Nanobody design against a Streptococcus henryi acetyltransferase

The target is a GNAT-family acetyltransferase domain protein from Streptococcus henryi. The site lies mostly across its beta strands, bordered by helices and loops, and the binder is a 114-residue nanobody. Nothing here has been assayed: all structures and effects on binding are computed.

Target sequence: MVNSWRRLGRWHLYQEKGNLIAFAYTVETAELYFILLLAVAPEHQSQGYGSLILQELIQTAGLKPVLITIEPMDQQSENYSQRLKRLAFYEKNGFELTNHYYHEGEETYQIITKNSKTELEKFEKIMQRFFGRSLKIKVD

Starting nanobody: QVQLQESGGGLVQAGGSLRLSCAASGSISTRYANGWYRQAPGKQREFVAISFLQNIKFAGSVKGRFTISRDNAKNTVYLQMNSLEPEDTAVYYCNVANSLDFYWGQGTQVTVSA

Predicted structure:
């Protein structure tokens, strides 16, 4: 069931001559900028597109804190090396790993942010409203 | 490592319908986008549809004719293609993607005859 808070979400599609290079999905309020998804096609990775797109989103956010959630840094995970590469990409672009976690239904993600001052309670409430009753949201 | 397998392609007359399936091996986080792409002979692979947390975007050429859905119990994503046109003829690929992770299926042929 879609609620009015879903209108805060926006697709960002990056194409070149009809070919989809990358895409992102963001949620933005007056106070926060949340990048829920950013993906770059493999044939375009390592060419700087990911960093360029990420910097464009950061510029769109302006002075708002920018938050991203990633799979937790769990050394026992089967894809740990991929998680490390993902973290390195965001750290290269000025993000810092936090010791805070975002729970979305049965799934858990780790929060990374570009701003050292992060209003996690506001972030929690925004995402609770964005998902409504369809998913249980918690930040710790 | 995620492996994807498309099915449901085939030959159909213009105006007809097909439903493509994309079955994934192993568990995929809800934070992966599910996408459909297609490649006609001699052309570049092009975007068809993408779904993320029930937020869906279609290429302009298929909007209103195609829909995308997911069955989490079967770990399967579907592309329902209605009002098919000869221009929809292509190999259709599903993918799942987040950040640097892009997993492609092997593709399924869809042929729409006039």
């Amino acid at each position: 069931m879609v609620n009015s808070w879903r209108r805060l979400g926006r697709w960002h599609l990056y194409q070149e001559k009809g070919n989809l290079i990358a895409f992102a999905y963001t949620v933005e309020t007056a106070e926060l900028y949340f990048i829920l998804l950013l993906a770059v096609a493999p044939e375009h990775q390592s060419q700087g597109y990911g960093s360029l797109i990420l910097q464009e989103l950061i510029q769109t956010a302006g002075l708002k804190p920018v938050l991203i959630t990633i799979e937790p840094m769990d050394q026992q995970s089967e894809n740990y090396s991929q998680r490390l590469k993902r973290l390195a990409f965001y750290e290269k672009n000025g993000f810092e790993l936090t010791n805070h976690y975002y729970h979305e239904g049965e799934e858990t993600y780790q929060i990374i942010t570009k701003n050292s001052k992060t209003e996690l309670e506001k972030f929690e409430k925004i995402m609770q409203r964005f998902f409504g009753r369809s998913l249980k949201i918690k930040v710790d | 490592q995620v492996q994807l397998q498309e099915s449901g392609g085939g030959l159909v007359q213009a105006g007809g319908s097909l439903r493509l399936s994309c079955a994934a091996s192993g568990s995929i986080s809800t934070r992966y986008a599910n996408g459909w792409y297609r490649q006609a002979p001699g052309k570049q692979r092009e975007f068809v549809a993408i779904s993320f947390l029930q937020n869906i975007k279609f290429a302009g050429s298929v909007k209103g004719r195609f829909t995308i859905s997911r069955d989490n119990a079967k770990n399967t994503v579907y592309l329902q293609m209605n009002s098919l046109e000869p221009e929809d003829t292509a190999v259709y690929y599903c993918n799942v993607a987040n950040s640097l992770d892009f997993y492609w299926g092997q593709g399924t042929q869809v042929t729409v005859s006039a």

Numbering is sequential along each chain, without an antibody scheme. Mutations are always in the nanobody, and each step applies them to the running best.

Step 1 is Ser29Arg + Arg31Lys + Asp101Ser. In CDR1, Ser29 hydrogen-bonds to target Tyr109, while Arg31 bonds to target Thr69 and the Leu36 backbone and rests against Leu36 and Tyr109. Asp101 in CDR3 forms a salt bridge with target Arg86 but lies near Glu71. If tested, this variant should come out about level with the starting design, which is kept. Arg29 pairs with target Glu71 but approaches Arg83, Lys31 retains the Thr69 bond, and Ser101 finds no stable partner. The electrostatic gains and losses may cancel.

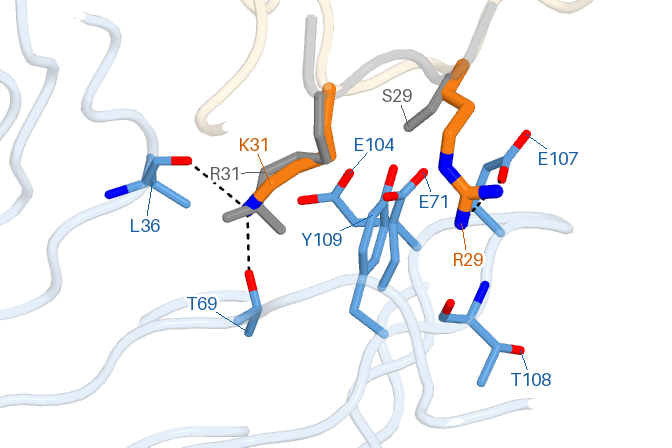
Arg31Lys and Ser29Arg near target Leu36, Thr69, Glu71 and Tyr109, with old side chains gray, new ones orange and target residues blue. The close-ups each come from a single predicted structure, whose polar contacts are dashed; only those that persist from model to model count as bonds in the text.

Step 2 is Arg31Phe, at the residue that reaches target Leu36, Thr69 and Tyr109. Binding-wise, the variant is predicted to be severely impaired, and it is dropped. Its position on the target is too uncertain to read contacts from. A rigid, uncharged ring cannot donate arginine's hydrogen bonds and probably fits this partly polar spot badly.

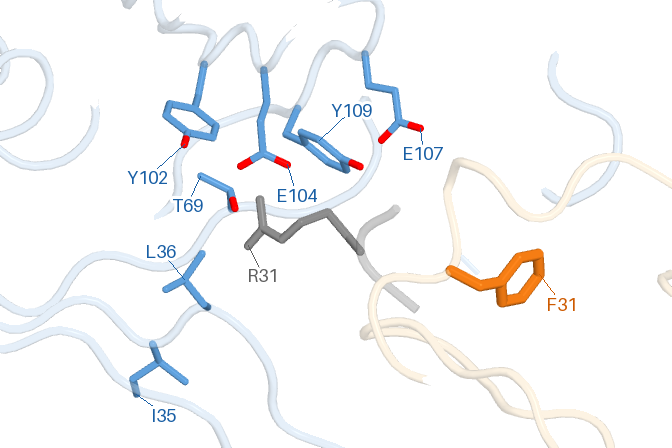
Arg31Phe, laid onto the earlier design's pose, near target Leu36, Thr69 and Tyr109.

Step 3 is Thr30Ala in CDR1, where threonine hydrogen-bonds to target Glu104 and Glu107. In this variant, the interaction with the target is predicted to be roughly preserved, and the running best stands. Ala30 only grazes target Glu107 and Tyr109. The lost bonds seem to be worth little, perhaps because water serves the glutamates equally well.

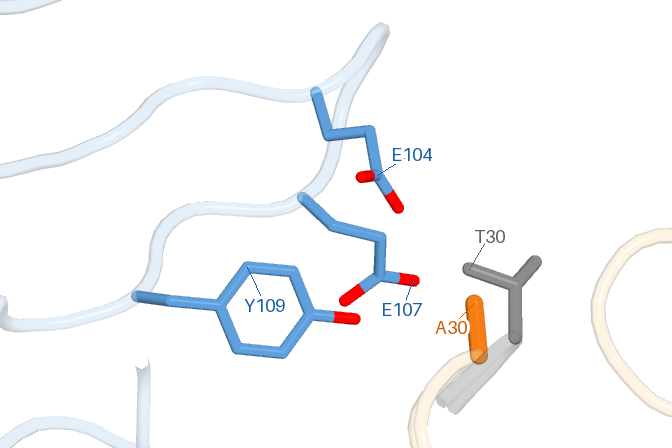
Thr30Ala beside target Glu104, Glu107 and Tyr109.

Step 4 is Arg31Lys alone, again replacing the arginine that touches target Leu36, Thr69 and Tyr109. The thing to know about it is that it leaves predicted binding about where it was, so arginine stays. Lysine gives up Leu36 but still bonds to Thr69 and lies against Tyr109. Compared with phenylalanine, this suggests that a long, flexible, positive side chain is what the spot needs.

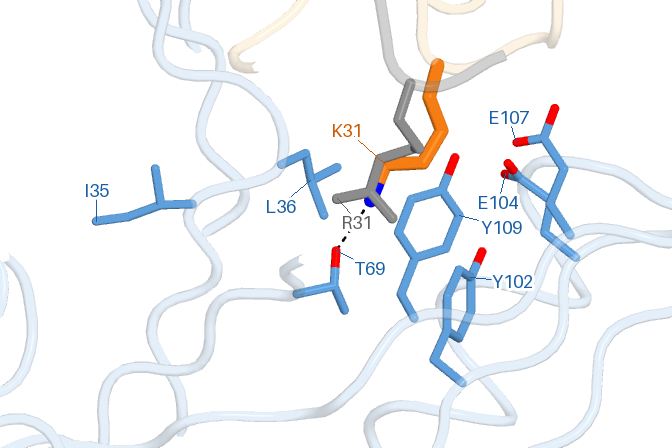
Arg31Lys among target Leu36, Thr69, Glu104 and Tyr109.

Step 5 is Ala97Asp in CDR3, where alanine lightly touches target Phe23, Leu37 and Ala39. Against the running best, it is predicted to give a poorer binder and is set aside. Asp97 presses on target Phe23, while the nanobody loses side-chain hydrogen bonds from Ser29 and Thr30 and the backbone pairing of Ser99 with target Leu38. The likely cost is stripping water from a carboxylate to place it on a hydrophobic surface.

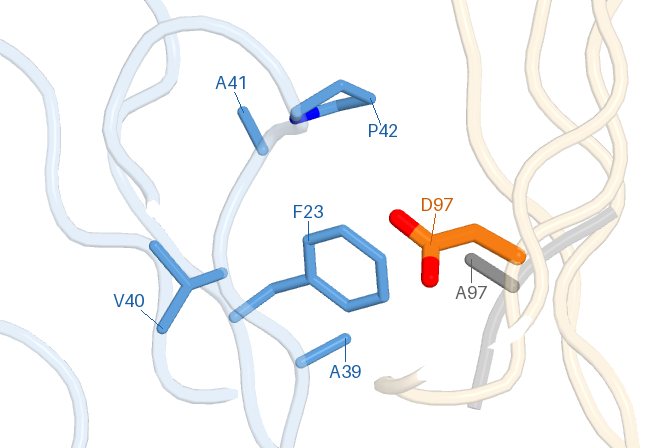
Ala97Asp near target Phe23, Ala39 and Val40.

Step 6 is Thr30Ile + Leu53Pro + Ser99Glu. Thr30 bonds to target Glu104 and Glu107. Leu53 in CDR2 touches target Phe131 and bonds through its backbone to Arg6, and Ser99 in CDR3 pairs with the backbone of target Leu38 and Val40. If tested, the combination should fall behind the running best, so it is not kept. Ile30 reaches target Phe131 and Leu135, and Glu99 forms a salt bridge with Arg86, but the backbone pairing goes and Pro53 has no lasting contact. Those losses may outweigh the gains, though no single mutation can be blamed.

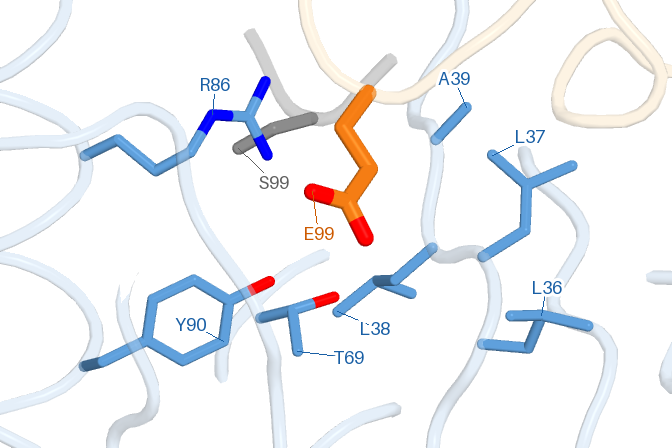
Ser99Glu near target Leu38, Ala39 and Arg86.

Step 7 is Ile56Pro, at a CDR2 residue that only brushes target Trp11. Binding-wise, the variant is predicted to be greatly improved, and it becomes the running best. Pro56 touches Trp11 just as faintly, and nanobody Ala33 and Leu100 even lose contacts, so the contacts do not explain the gain. Proline restricts the backbone and may hold CDR2 in a shape that suits the target.

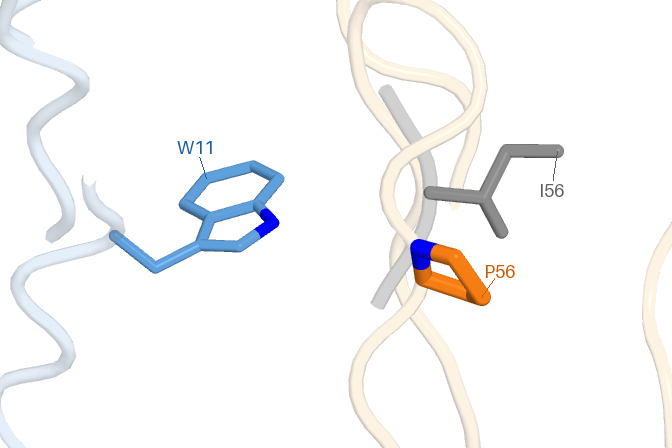
Ile56Pro beside target Trp11.

Step 8 is Ser29Ala + Ala33Pro + Leu53Met. Ser29 now skims target Glu107 and Tyr109, Ala33 in CDR1 skims Trp11, Phe23 and Leu37, and Leu53 lies against Phe130 and Phe131. In this variant, the interaction is predicted to be much weakened, and the mutations are discarded. Ala29 remains peripheral, Pro33 sits on target Phe23 and Leu37, and Met53 trades Phe130 for Arg6. Nanobody Thr30 also loses its bond to target Glu104. Proline may distort the end of CDR1, but its effect is not isolated.

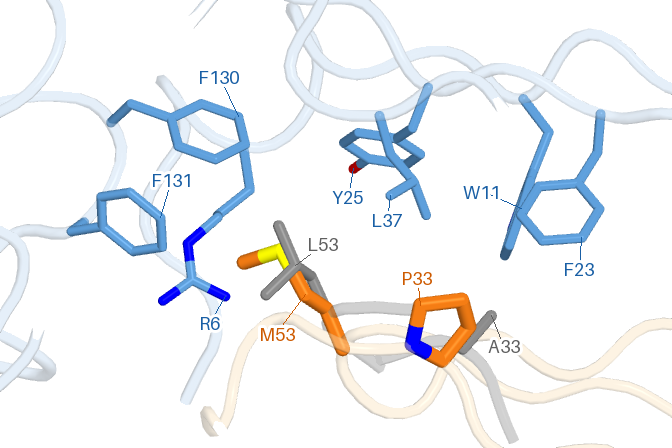
Leu53Met and Ala33Pro with target Arg6, Phe23, Leu37, Phe130 and Phe131.

Step 9 is Leu53Asn + Lys57Ser + Phe102Trp. Leu53 contacts target Phe130 and Phe131, Lys57 in CDR2 lies across Trp11 and Leu13, and Phe102 in CDR3 covers Phe23 and the stretch from Ala39 to Pro42. The thing to know about this set is that it strengthens the predicted interaction, and all three mutations join Ile56Pro in the running best. Asn53 and Trp102 keep their predecessors' packing and add hydrogen bonds to the target backbone, at Phe130 and Val40 respectively. Ser57 retains only Trp11. Adding polar bonds while preserving packing is a plausible explanation, but the credit belongs to the set.

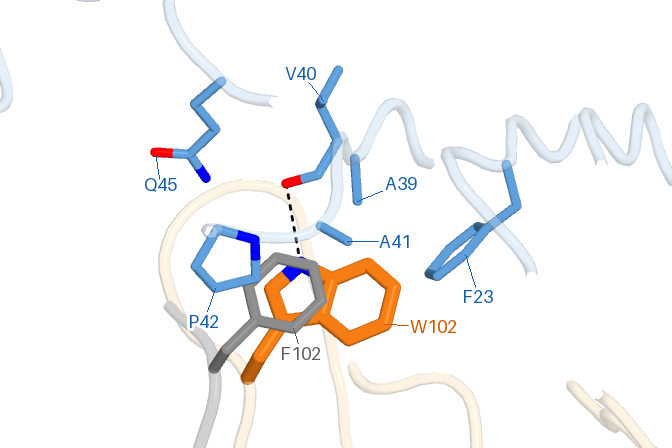
Phe102Trp against target Phe23, Ala39, Val40, Ala41 and Pro42.

Step 10 is Ser29Thr, where serine now rests on target Glu107. Against the running best, it is predicted to leave binding essentially unchanged, and serine stays. Threonine makes the same contact, and its extra methyl group apparently finds nothing useful to fill.

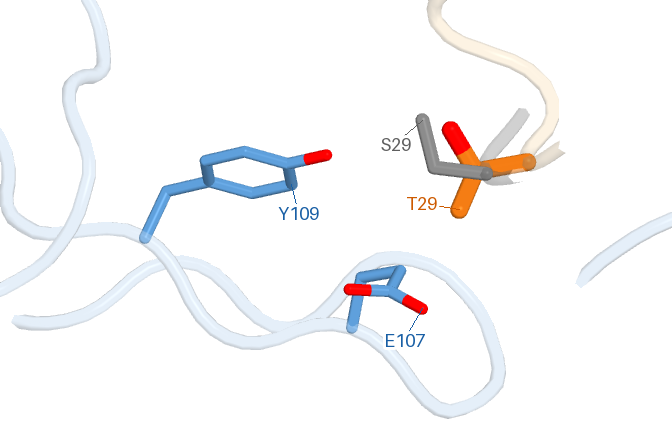
Ser29Thr near target Glu107 and Tyr109.

Step 11 is Phe52Val + Asn55Ala + Ser99Lys. In CDR2, Phe52 nestles among target Trp11, Tyr25, Leu36, Leu37, Phe130 and Phe131, and Asn55 hydrogen-bonds to Tyr25, Trp11 and the Gly9 backbone. The Ser99 backbone bonds to target Arg86. If tested, the variant should come out behind the running best, and it is dropped. Val52 no longer reaches target Leu36, Phe130 or Phe131, and Ala55 loses the bonds to Gly9 and Tyr25. Lys99 pairs with the Leu38 and Val40 backbone. An underfilled hydrophobic pocket and the missing amide are the likely costs.

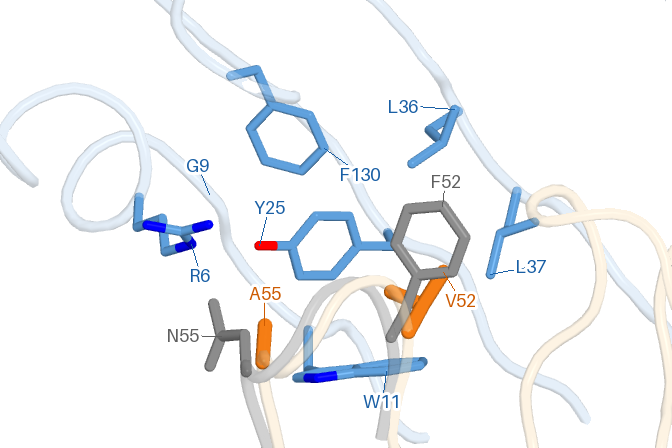
Phe52Val and Asn55Ala among target Gly9, Trp11, Tyr25, Leu36 and Phe130.

Step 12 is Ser29Glu + Arg31Gln + Ile50Val. Ser29 touches target Glu107, and Arg31 now has a salt bridge to Glu104 alongside its contacts with Leu36, Leu37, Thr69 and Tyr109. Ile50 in CDR2 spans target Trp11, Leu13 and Phe23. Binding-wise, the variant is predicted to be heavily impaired and is not kept. Gln31 holds only Thr69 and Tyr109, Val50 holds only Trp11, and Glu29 leaves Glu107. Removing a positive charge and adding a negative one beside the target's glutamates probably hurts, although the smaller valine could contribute.

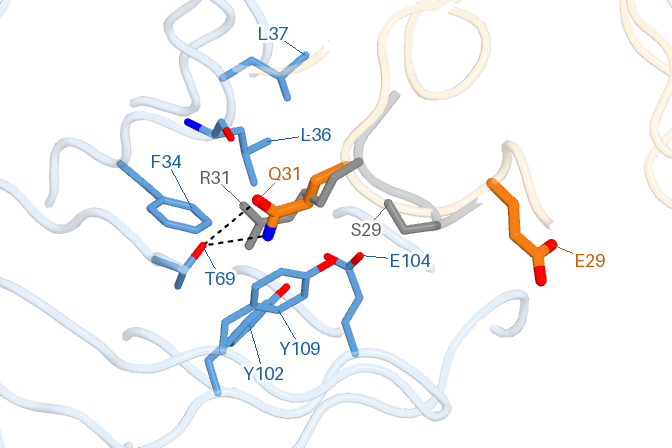
Arg31Gln and Ser29Glu near target Leu36, Thr69, Glu104 and Tyr109.

Step 13 is Ser99Lys alone, at the serine whose backbone bonds to target Arg86. In this variant, the predicted interaction is largely preserved, and the running best stays. Lys99 loses that bond and brings a like charge near Arg86, apparently at little cost. This points to the CDR2 mutations as the source of the loss in step 11.

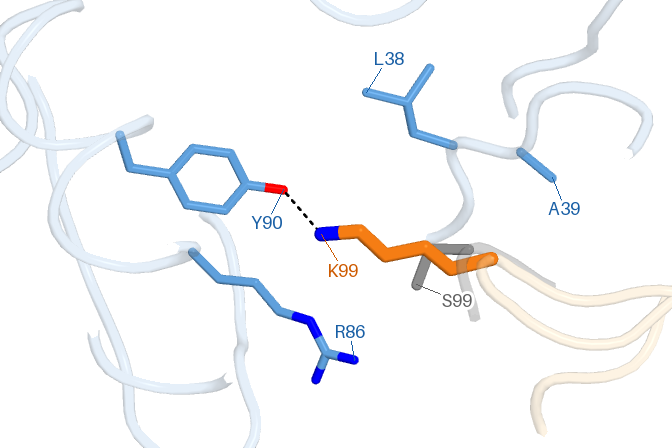
Ser99Lys near target Leu38, Ala39 and Arg86.

Step 14 is Ile50Thr + Gln54Phe + Leu100Phe. Ile50 contacts target Trp11, Leu13 and Phe23, Gln54 in CDR2 hydrogen-bonds to Arg6, and Leu100 in CDR3 leans on Glu71 and Arg86. The thing to know about this set is that it makes little predicted difference, so it is not adopted. Thr50 keeps only Trp11, Phe54 lies on Arg6 without the bond, and Phe100 extends to target Ile70 and Tyr109. Nanobody Trp102 loses its bond to target Val40. Broader packing in CDR3 may offset the losses.

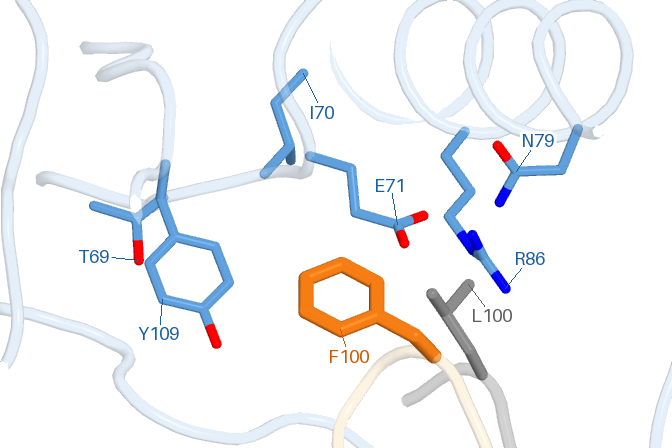
Leu100Phe among target Ile70, Glu71, Arg86 and Tyr109.

Step 15 is Ile50Leu + Ser51Asn + Leu100Ile. Ile50 sits on target Trp11, Leu13 and Phe23, its neighbor Ser51 hardly reaches Trp11, and Leu100 meets Glu71 and Arg86. Against the running best, the set is predicted to give an equivalent binder, and nothing is carried forward. Leu50 keeps Trp11 and Phe23, while Asn51 and Ile100 repeat the old contacts. Exchanging leucine and isoleucine conserves size and hydrophobicity, which seems sufficient here.

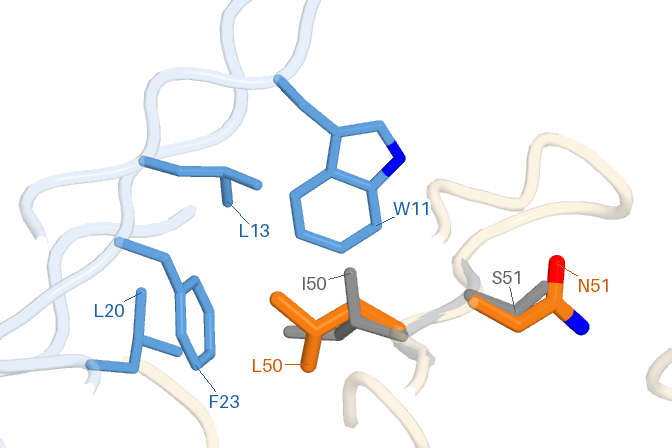
Ile50Leu and Ser51Asn near target Trp11, Leu13 and Phe23.

Step 16 returns to Thr30Ala, with threonine now bonding to target Glu104 and touching Leu135. If tested, it should come out level with the running best, which is retained. Alanine keeps the Leu135 contact and loses the bond. As in step 3, the hydroxyl appears dispensable.

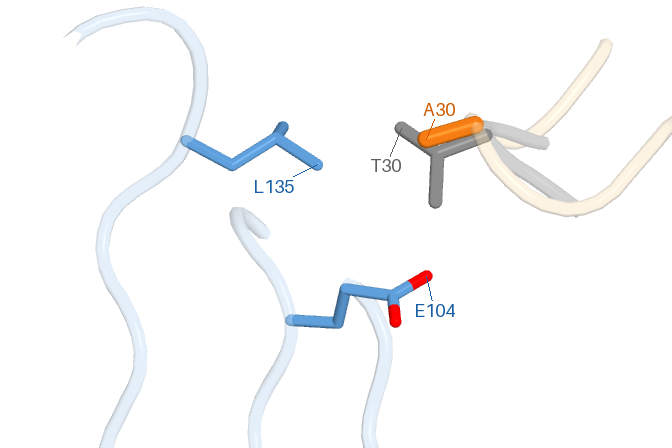
Thr30Ala with target Glu104 and Leu135.

Step 17 is Ser29Thr + Ile50Thr + Ala97Leu. Ser29 touches target Glu107, Ile50 covers Trp11, Leu13 and Phe23, and Ala97 now rests on Phe23. Binding-wise, the variant is predicted to be severely impaired, and it is discarded. Thr29 and Leu97 keep their partners, and Thr50 retains only Trp11. Nanobody Ala33 loses target Phe23, and Trp102 loses its bond to Val40. Since Ser29Thr was tolerated alone and Ile50Thr in another combination, crowding by Leu97 is the leading suspect, possibly compounded by thinner packing at position 50.

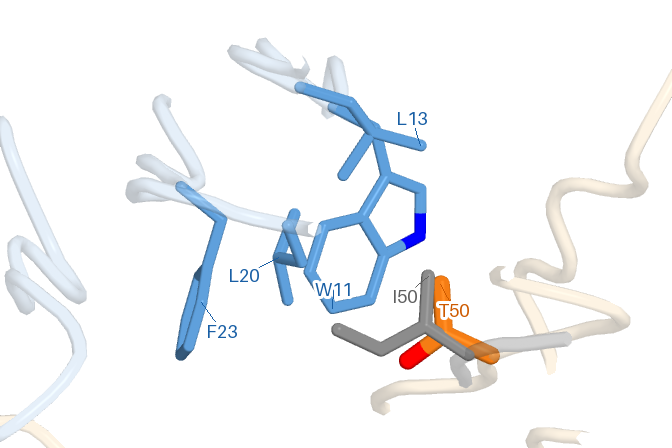
Ile50Thr near target Trp11, Leu13 and Phe23.

Step 18 is Ala97Leu + Asn98Asp + Ser99Asn, all in CDR3. Ala97 contacts target Phe23, Asn98 grazes Leu37 and Ala39, and Ser99 bonds to Arg86. In this variant, the interaction is predicted to be weakened, and the running best stands. Leu97 reaches target Phe23 and Ala39, Asp98 has no steady partner, and Asn99 bonds to Glu71. Nanobody Ala33 again loses Phe23, and Trp102 loses both its Ala39 contact and its Val40 bond. This fits leucine displacing its neighbors, though it is never tried alone.

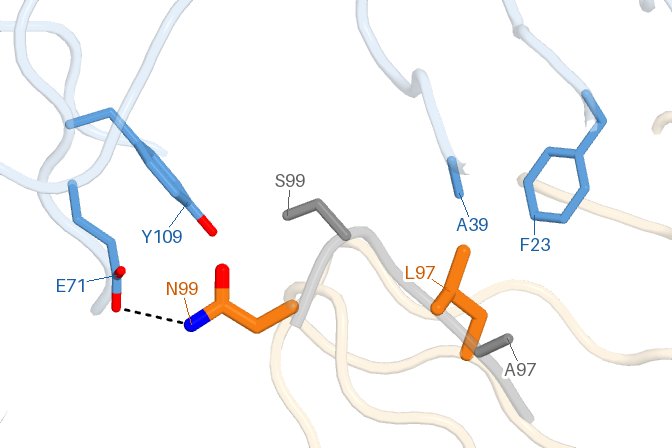
Ser99Asn and Ala97Leu near target Phe23, Ala39 and Glu71, with the old binder laid onto the new pose.

The best design overall is the one from step 9, carrying Leu53Asn + Ile56Pro + Lys57Ser + Phe102Trp. It is predicted to bind far better than the starting nanobody, and its interface is modelled with confidence.

Final nanobody: QVQLQESGGGLVQAGGSLRLSCAASGSISTRYANGWYRQAPGKQREFVAISFNQNPSFAGSVKGRFTISRDNAKNTVYLQMNSLEPEDTAVYYCNVANSLDWYWGQGTQVTVSA

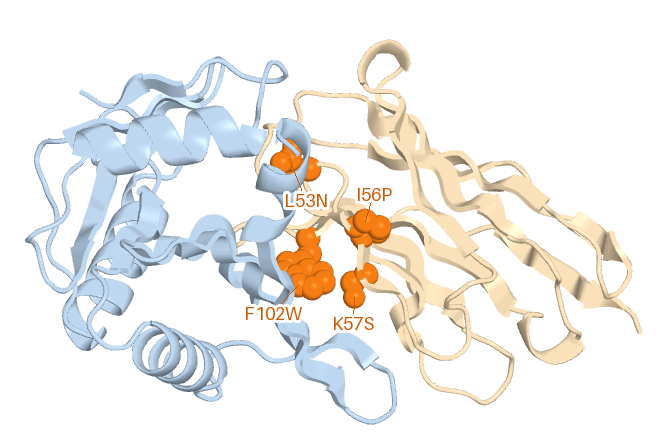
The whole final complex, with the target pale blue, the binder pale orange and side chains that differ from the start as orange spheres.

The predictions favor a binder that covers the target's hydrophobic strand surface and hydrogen-bonds around its rim. In the nanobody, that means an aromatic at 52 for the pocket by target Trp11 and Tyr25, a medium aliphatic at 50, and a large aromatic at 102 over target Phe23 and Ala39 to Pro42. Asparagines at 53 and 55 supply rim bonds, although their support, like that for 50, 52 and 102, comes from combined mutations. Proline at 56 gives the clearest predicted gain. Position 31 favors arginine or lysine, facing target Thr69 and Glu104, and alanine suits the apparently tight space at 97.

Nanobody positions 30, 99 and 100 tolerate some variety, as does 29 with threonine. The predictions argue against phenylalanine at 31 and aspartate at 97. Less firmly, they disfavor bulk at 97, proline at 33, shrinking Phe52 and Asn55 together, and making CDR1 more negative beside the target's glutamates.